Reading a nanobody interface with a bacterial HicB antitoxin

The starting design is a nanobody (VHH) modelled against the strands and a neighbouring helix of its target, a bacterial HicB family antitoxin from a type II toxin-antitoxin system. All structures and binding outcomes here are computer predictions, not measurements.

Target sequence: MKYEKFLVVIEKGPKNFCAYSPDLPGVFTTGKTREETERNMLEALQLHVDGMKADGDKIPRPESSALTMMVEVPTKTEAKKRLEKDKVKPNSWPKLSSRALTSR

Starting nanobody: QVQLVESGGGLAQAGGSLRLSCAASGRTDSIDIMAWFRQPPGKEREFVAAGLWSFGKTYYADSVKGRFTISRDNAKNTVYLQMNSLKPEDTAVYYCAAGTGGAGRVLELYDYWGQGTQVTVSS

Here is the predicted structure of the unmutated complex.
């Protein structure tokens, strides 16, 4: 028995939750709780993959990954101070892919 | 308990347009997802489009992307399917569906269904 791992994203809304997968954009569910939404998503994923196999469709390779990053949330004053320091720096920001650190 | 009634079906020519409506009544405050499915002649019912309005998400079958648009009225009681650039392959009975706990392309997850409206596209 072969298995595939698909990334599932769960979002909390005002009244419920939804789930979807970047690896399978046409599969989505909702639920009243996170646990219900997880169960619904597993069922939906399984039925979707079963249908694709029955139709002879190629199963997409799971290529998505996720992580969380810790970013300091400064006060308005601290943010303004940091931005003023950056202005006085010469045009010598690190050349290594610092776009994630310098993008607006 | 929710009732769904589709309307707006009919005959169109290839390249033409139709707009389907699905009116929901009853206890609609528990409905999170509304969707359209269709059943072409001699084929299984297949997914067309869905809206998860409180999450700002819409989904479309590949065969209708760029041609069909799902939307909802301000009162949140009526869902529409605008069908442009119609093809003979779009000929089907179109069904509105609503789910409270699960939804998606998987029709078994929808709790409520309309009776369907026929769309016929001639070449």
């Amino acid at each position: 028995m072969k298995y595939e791992k698909f990334l599932v994203v769960i979002e909390k809304g005002p009244k419920n939750f939804c789930a979807y997968s970047p690896d399978l954009p046409g599969v989505f569910t909702t639920g009243k709780t996170r646990e219900e939404t997880e169960r619904n998503m597993l069922e939906a994923l399984q039925l979707h993959v079963d249908g694709m196999k029955a139709d002879g469709d190629k199963i997409p390779r799971p290529e998505s990954s996720a992580l969380t990053m810790m970013v300091e949330v400064p006060t308005k004053t601290e943010a303004k101070k940091r931005l003023e320091k950056d202005k006085v720096k010469p045009n010598s920001w690190p050349k290594l892919s610092s776009r994630a650190l310098t993008s607006r | 308990q929710v009732q769904l009634v589709e309307s707006g079906g009919g005959l169109a020519q290839a390249g033409g347009s139709l707009r389907l409506s699905c009116a929901a009544s009853g206890r609609t405050d528990s409905i999170d997802i509304m969707a359209w499915f269709r059943q072409p002649p001699g084929k299984e019912r297949e997914f067309v489009a869905a809206g998860l309005w409180s999450f700002g998400k819409t989904y479309y079958a590949d065969s209708v992307k760029g041609r069909f648009t799902i939307s909802r009225d301000n009162a949140k009681n009526t869902v529409y399917l605008q069908m442009n650039s119609l093809k003979p392959e779009d000929t089907a009975v179109y069904y509105c569906a609503a789910g409270t706990g699960g939804a998606g392309r998987v029709l078994e997850l929808y709790d409520y269904w309309g009776q369907g409206t026929q769309v016929t596209v001639s070449s």

Residues are numbered sequentially along each chain, not by an antibody scheme. The binder's CDR2 lies across the target's strands around Glu11, Cys18 and Phe28. CDR1 reaches target Lys15, Asn16, Phe28 and Thr30, while CDR3 rests on Ala44 and Leu47. Each mutant is built on, and compared with, the current lead, initially this design.

Q: Binder Gly101, in CDR3, only grazes target Thr30. Does G101N reduce the predicted affinity for the target?

A: No, affinity seems to increase. Asn101 hydrogen-bonds to Thr30, including backbone to backbone, and binder Ala103 gains a backbone bond with target Phe28. CDR3 probably now pairs with the exposed edge of this strand. The mutant becomes the current lead.

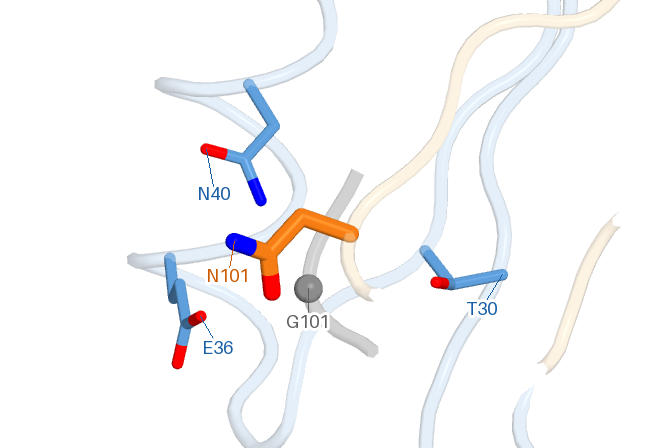
G101N near target Thr30, Glu36 and Asn40, with the old side chain gray, the new one orange and target residues blue. Here and below, any dashes link polar atoms that lie close in one sampled model; a bond that most other predictions lack is treated as absent in the text.

Q: Binder Asp32, in CDR1, hydrogen-bonds to target Asn16 and Thr30. Judge the D32L mutant: does predicted binding drop?

A: Yes, it drops sharply. No reliable pose emerges, so there are no new contacts to read. Leucine's side chain cannot hydrogen-bond, which plausibly suits this polar patch poorly.

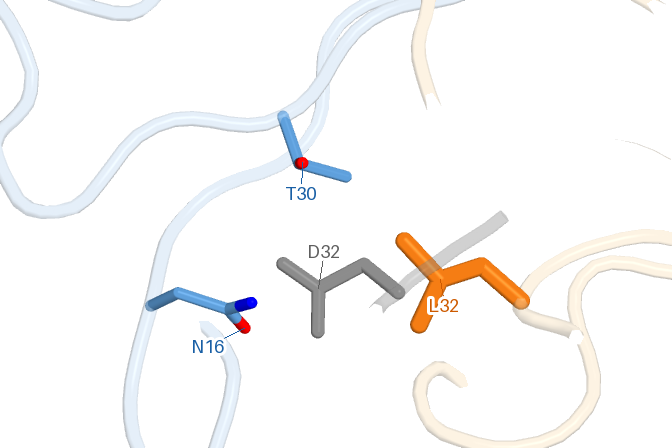
D32L with target Asn16 and Thr30.

Q: Binder Tyr59, in CDR2, lies against target Pro25, Gly26 and Phe28, and Ala103, in CDR3, shares a backbone bond with Phe28. Are Y59F and A103S together harmful or helpful to the modelled complex?

A: Helpful. The pose shifts, with Phe59 meeting target Tyr20 and Phe28, and Ser103 bonding to the Phe28 backbone and touching Thr29. An aromatic cluster and a small polar residue at the strand edge both make chemical sense, but neither change can be credited alone. Both enter the current lead.

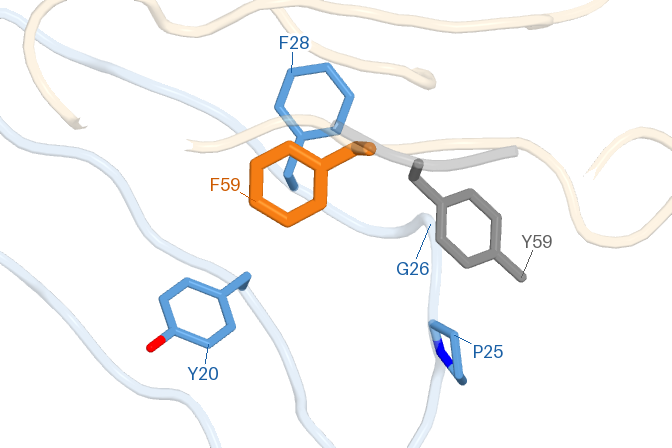
Y59F with target Tyr20, Pro25, Gly26 and Phe28.

Q: Binder Ile33, in CDR1, rests on target Phe28. Is I33T deleterious to predicted binding?

A: Yes, severely. Thr33 still touches Phe28, but the salt bridge from binder Asp32 to target Lys15 disappears, as does binder Asn101's packing on Thr30. A smaller, more polar side chain may support the surrounding loops less well.

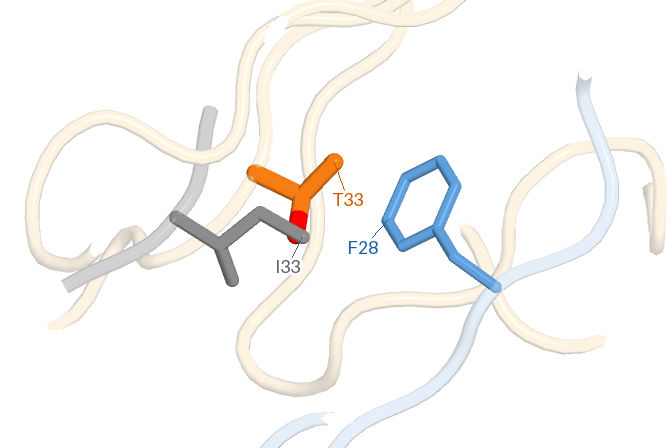
I33T with target Phe28.

Q: Binder Ser103 bonds to the backbone of target Phe28 and touches Thr29. Does S103G lower the computed affinity?

A: Yes, it seems to fall steeply. Gly103 bonds through its backbone to Thr29 and Thr30 instead, and binder Thr100 and Asn101 lose their bonds to target Asn16. Glycine's flexibility may let CDR3 slip along the strand.

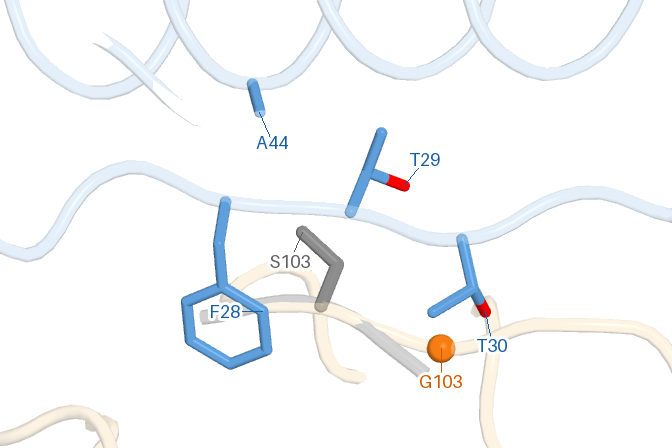
S103G with target Phe28, Thr29, Thr30 and Ala44.

Q: In CDR2, binder Phe55 covers target Glu11, Gly13, Asn16, Phe17 and Cys18, while Phe59 meets Tyr20 and Phe28. Judge F55L with F59L: does modelled binding drop?

A: Yes, a long way. The binder shifts, leaving Leu55 on Glu11, Cys18 and Tyr20, and Leu59 on Gly26 and Phe28. Leucine is hydrophobic but probably cannot cover these surfaces as a flat ring does. Either change could be responsible.

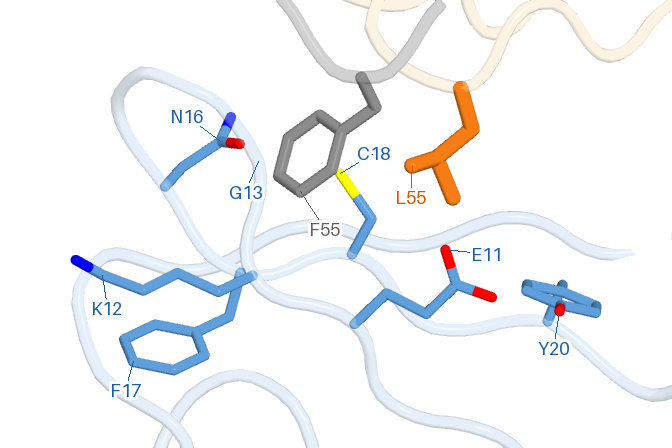
F55L with target Glu11, Gly13, Asn16, Phe17, Cys18 and Tyr20.

Q: Binder Phe59 contacts target Tyr20 and Phe28, and Asn101 hydrogen-bonds to Asn16, Thr30 and the Gly31 backbone. Is F59L with N101V expected to harm or help the complex?

A: To harm it greatly. The mutant finds no dependable pose. It gives up both an aromatic ring and a hydrogen-bonding amide, and this pairing cannot separate their costs.

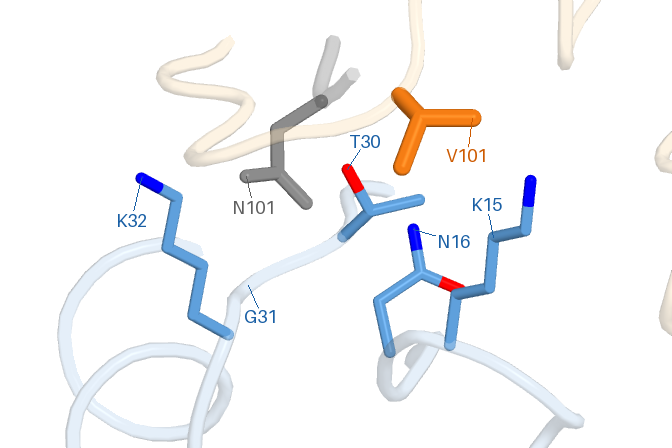
N101V with target Lys15, Asn16, Thr30, Gly31 and Lys32.

Q: In CDR2, binder Ala50 touches target Phe28, while Lys57 forms a salt bridge with Glu11 and lies on Cys18 and Tyr20. Is A50Y with K57R deleterious to computed binding?

A: Yes, strongly. Tyr50 bonds to the backbone of target Pro25 and Gly26, and Arg57 keeps the salt bridge and bonds to Tyr20. However, the pose shifts, pulling binder Phe47 off Phe28 and Leu52 off Thr30. The added bulk of one or both changes may crowd this face.

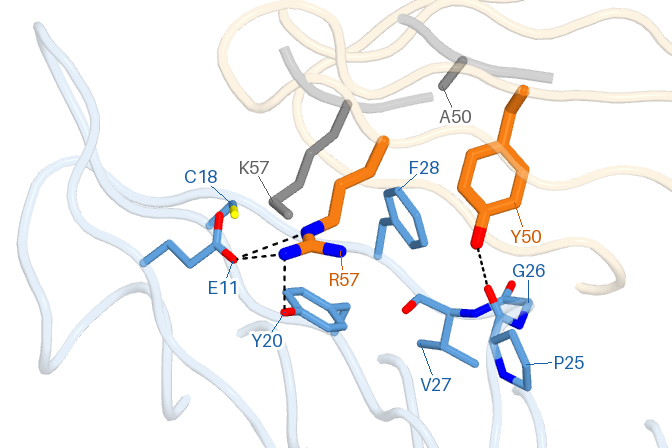
K57R and A50Y with target Glu11, Cys18, Tyr20, Pro25, Gly26 and Phe28.

Q: Binder Ser54, in CDR2, touches target Pro14, and Leu109, in CDR3, touches Asn40 on the helix. Do S54D and L109K reduce the predicted affinity?

A: No, it appears to rise. Asp54 stays on Pro14, while Lys109 forms a salt bridge with target Glu43. That charge pairing is an appealing explanation, though neither change is tested alone. Both are carried into the current lead.

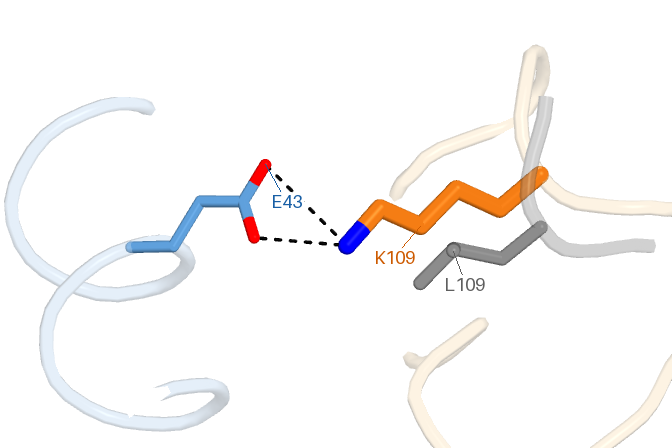
L109K with target Glu43, the old binder laid onto the new pose.

Q: Binder Lys57 still pairs with target Glu11 and lies along Cys18 and Tyr20. Judge K57N: does predicted binding drop?

A: Yes, heavily. Asn57 hardly reaches these residues, and the salt bridge is gone. Lysine probably supplies both a charge for Glu11 and a long hydrocarbon stem for packing.

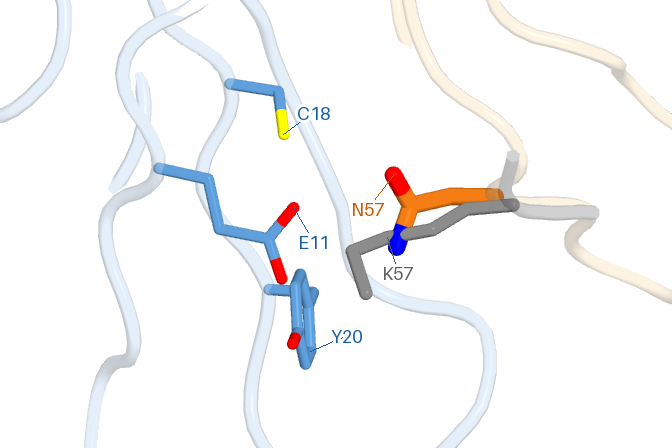
K57N with target Glu11, Cys18 and Tyr20.

Q: Binder Arg105, in CDR3, bonds to the backbone of target Gly26 and lies against Gly26 and Phe28. Is R105K harmful or helpful in the model?

A: Harmful. Lys105 turns toward target Ala44, Leu47 and His48, the Gly26 bond is lost, and binder Val106 leaves Leu47. The charge is unchanged, so arginine's flat, hydrogen-bonding tip is probably what matters.

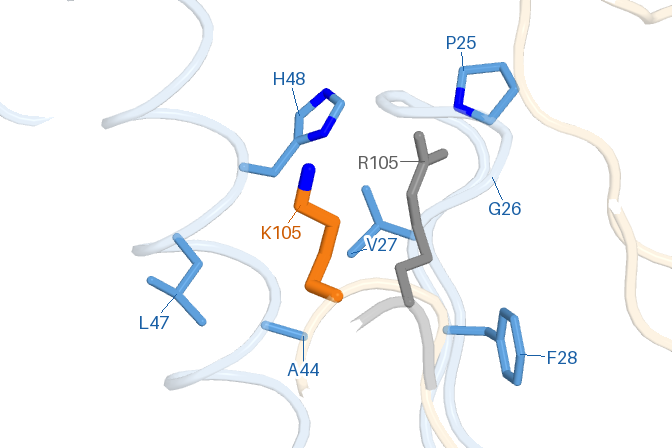
R105K with target Gly26, Phe28, Ala44, Leu47 and His48.

Q: Binder Phe59 now sits against target Tyr20, Gly26 and Phe28. Is F59Q deleterious to predicted binding?

A: Yes, very much so. Gln59 bonds to the Gly26 backbone and still touches Phe28, but it leaves Tyr20 and the pose shifts. A polar bond seems a poor trade for aromatic packing, in keeping with the mutants that carry leucine here.

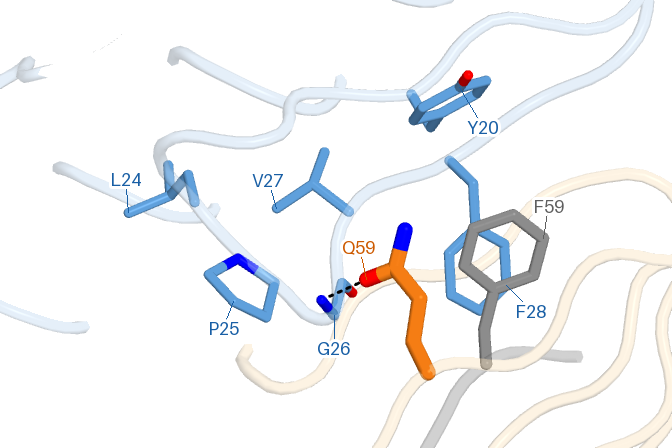
F59Q with target Tyr20, Pro25, Gly26 and Phe28.

Q: Binder Gly104, in CDR3, just brushes target Phe28. Does G104Y reduce the expected affinity?

A: Yes, it seems to decrease greatly. Tyr104 contacts target Val27, Phe28, Ala44 and His48, bonding to His48 and the Phe28 backbone. Yet binder Asn101 loses its bond to Asn16 and its packing on Thr30. Fitting a side chain here may distort the rest of the loop.

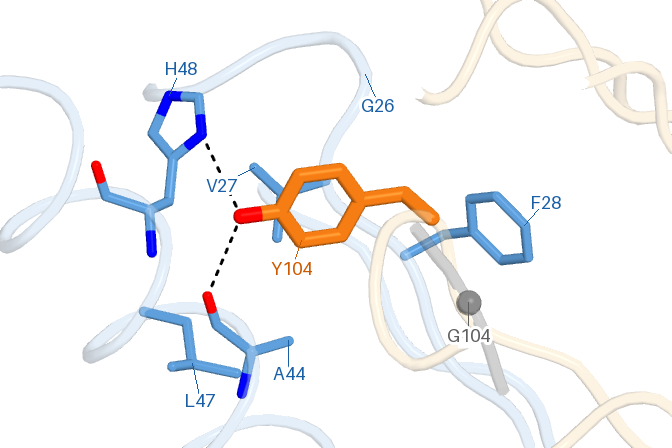
G104Y with target Val27, Phe28, Ala44 and His48.

Q: Binder Asn101 hydrogen-bonds to target Asn16 and Thr30 and lies against Thr30 and Gly31. Judge N101V on its own: does computed binding drop?

A: Yes, steeply. Val101 touches Asn16, Gly31 and Lys32 but makes no hydrogen bonds. Since asparagine also outperforms glycine here, its polar amide, rather than mere bulk, is the likely asset.

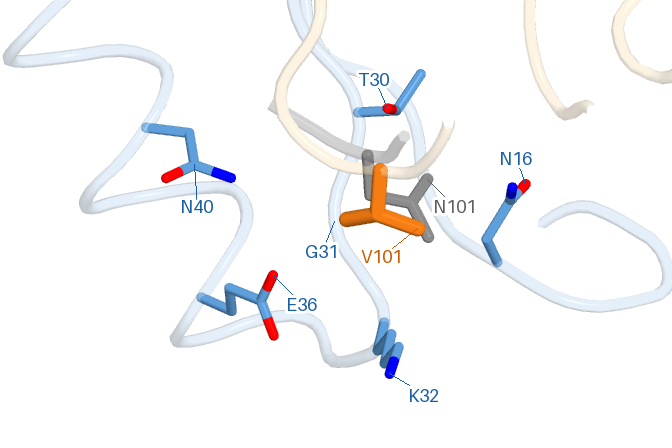
N101V with target Asn16, Thr30, Gly31 and Lys32.

Q: Binder Phe55 covers target Glu11 to Gly13 and Asn16 to Cys18, while Arg105 contacts Gly26 and Phe28. Are F55Y and R105Y together predicted to be harmful or helpful?

A: Very harmful. Tyr55 adds hydrogen bonds to the target backbone around Gly13 and Asn16 to Cys18. Tyr105 bonds to His48 and the Phe28 backbone but leaves Gly26, and binder Asn101 loses Thr30. Displacement of CDR3 may outweigh the new bonds, although the cost cannot be assigned to either change.

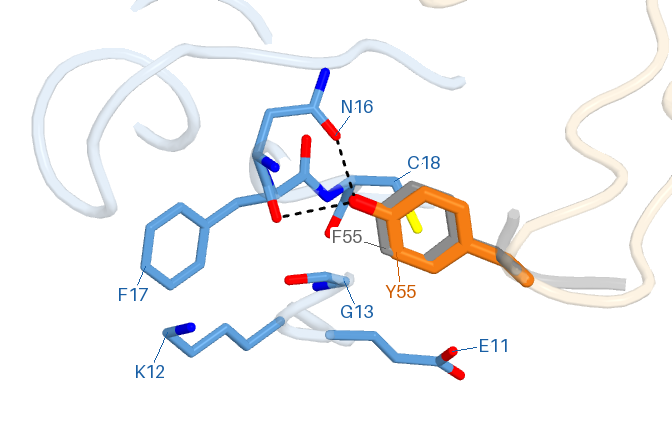
F55Y with target Glu11, Gly13, Asn16, Phe17 and Cys18.

Q: Binder Gly102, in CDR3, pairs backbone to backbone with target Thr30. Is G102Y deleterious to modelled binding?

A: Yes, severely. Tyr102 keeps a hydrogen bond to Thr30, but the backbone pairing goes, and neighbouring Asn101 lets go of Thr30. The ring probably prevents a close approach to the strand.

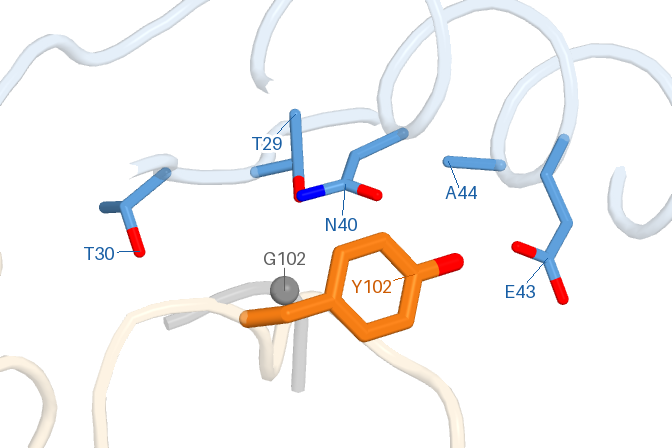
G102Y with target Thr29, Thr30, Asn40, Glu43 and Ala44.

Q: Binder Gly104 makes only glancing contact with target Phe28. Does G104I reduce the predicted affinity?

A: Yes, it seems to fall sharply. Ile104 gains packing and a backbone bond with Phe28, but binder Phe47 and Ala50 lose Phe28, and Leu52 loses Cys18. As with tyrosine, a local gain costs contacts elsewhere, suggesting that the loop needs glycine's small size or backbone freedom.

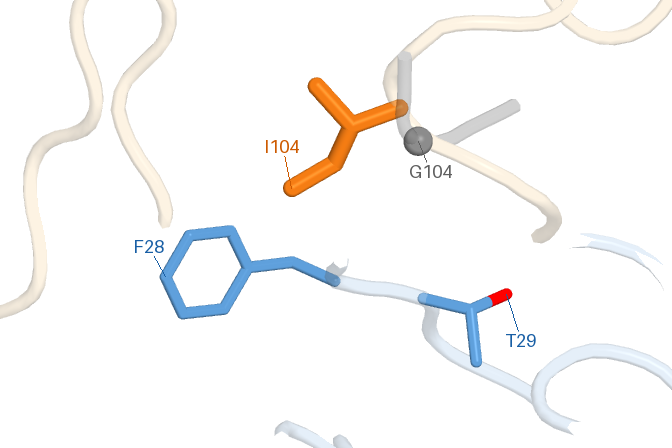
G104I with target Phe28 and Thr29.

The best design overall carries S54D, Y59F, G101N, A103S and L109K. Its predicted binding is far better than that of the starting design, with moderate confidence in the modelled interface.

Final nanobody: QVQLVESGGGLAQAGGSLRLSCAASGRTDSIDIMAWFRQPPGKEREFVAAGLWDFGKTFYADSVKGRFTISRDNAKNTVYLQMNSLKPEDTAVYYCAAGTNGSGRVLEKYDYWGQGTQVTVSS

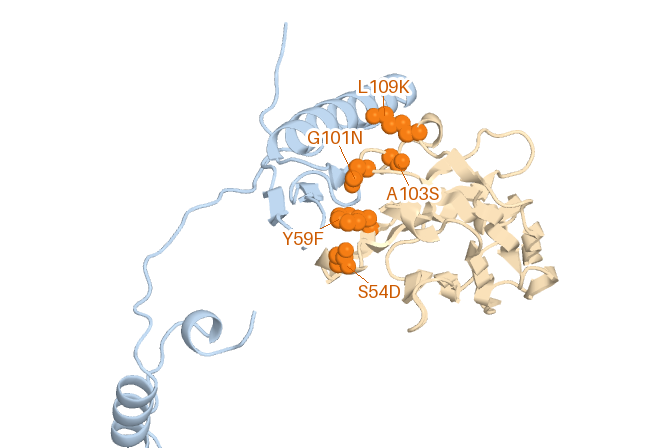
The whole final complex, with the target pale blue, the binder pale orange and side chains that differ from the start as orange spheres.

The predictions favor a hydrophobic cradle for target Phe28, made of binder Ile33, Phe47, Ala50, Leu52 and Phe59, with an aromatic ring at 59. Beside it, Phe55 covers the turn from target Glu11 to Cys18, and a long, positive side chain at 57 pairs with Glu11.

In CDR3, they favor Asn101 bonding to target Asn16 and Thr30, glycine at 102 and 104, serine over glycine at 103, and Arg105 reaching the Gly26 backbone. On the helix, binder Val106 rests on Leu47 and Lys109 pairs with Glu43, though the predicted benefit of Lys109 is seen only together with Asp54.

They argue against hydrophobic replacements at binder positions 32 and 101, smaller polar residues at 33, 57 and 59, and bulk at 102 and 104. Above all, they disfavor new contacts that come at the price of the packing around target Phe28 or the hydrogen bonds to Thr30.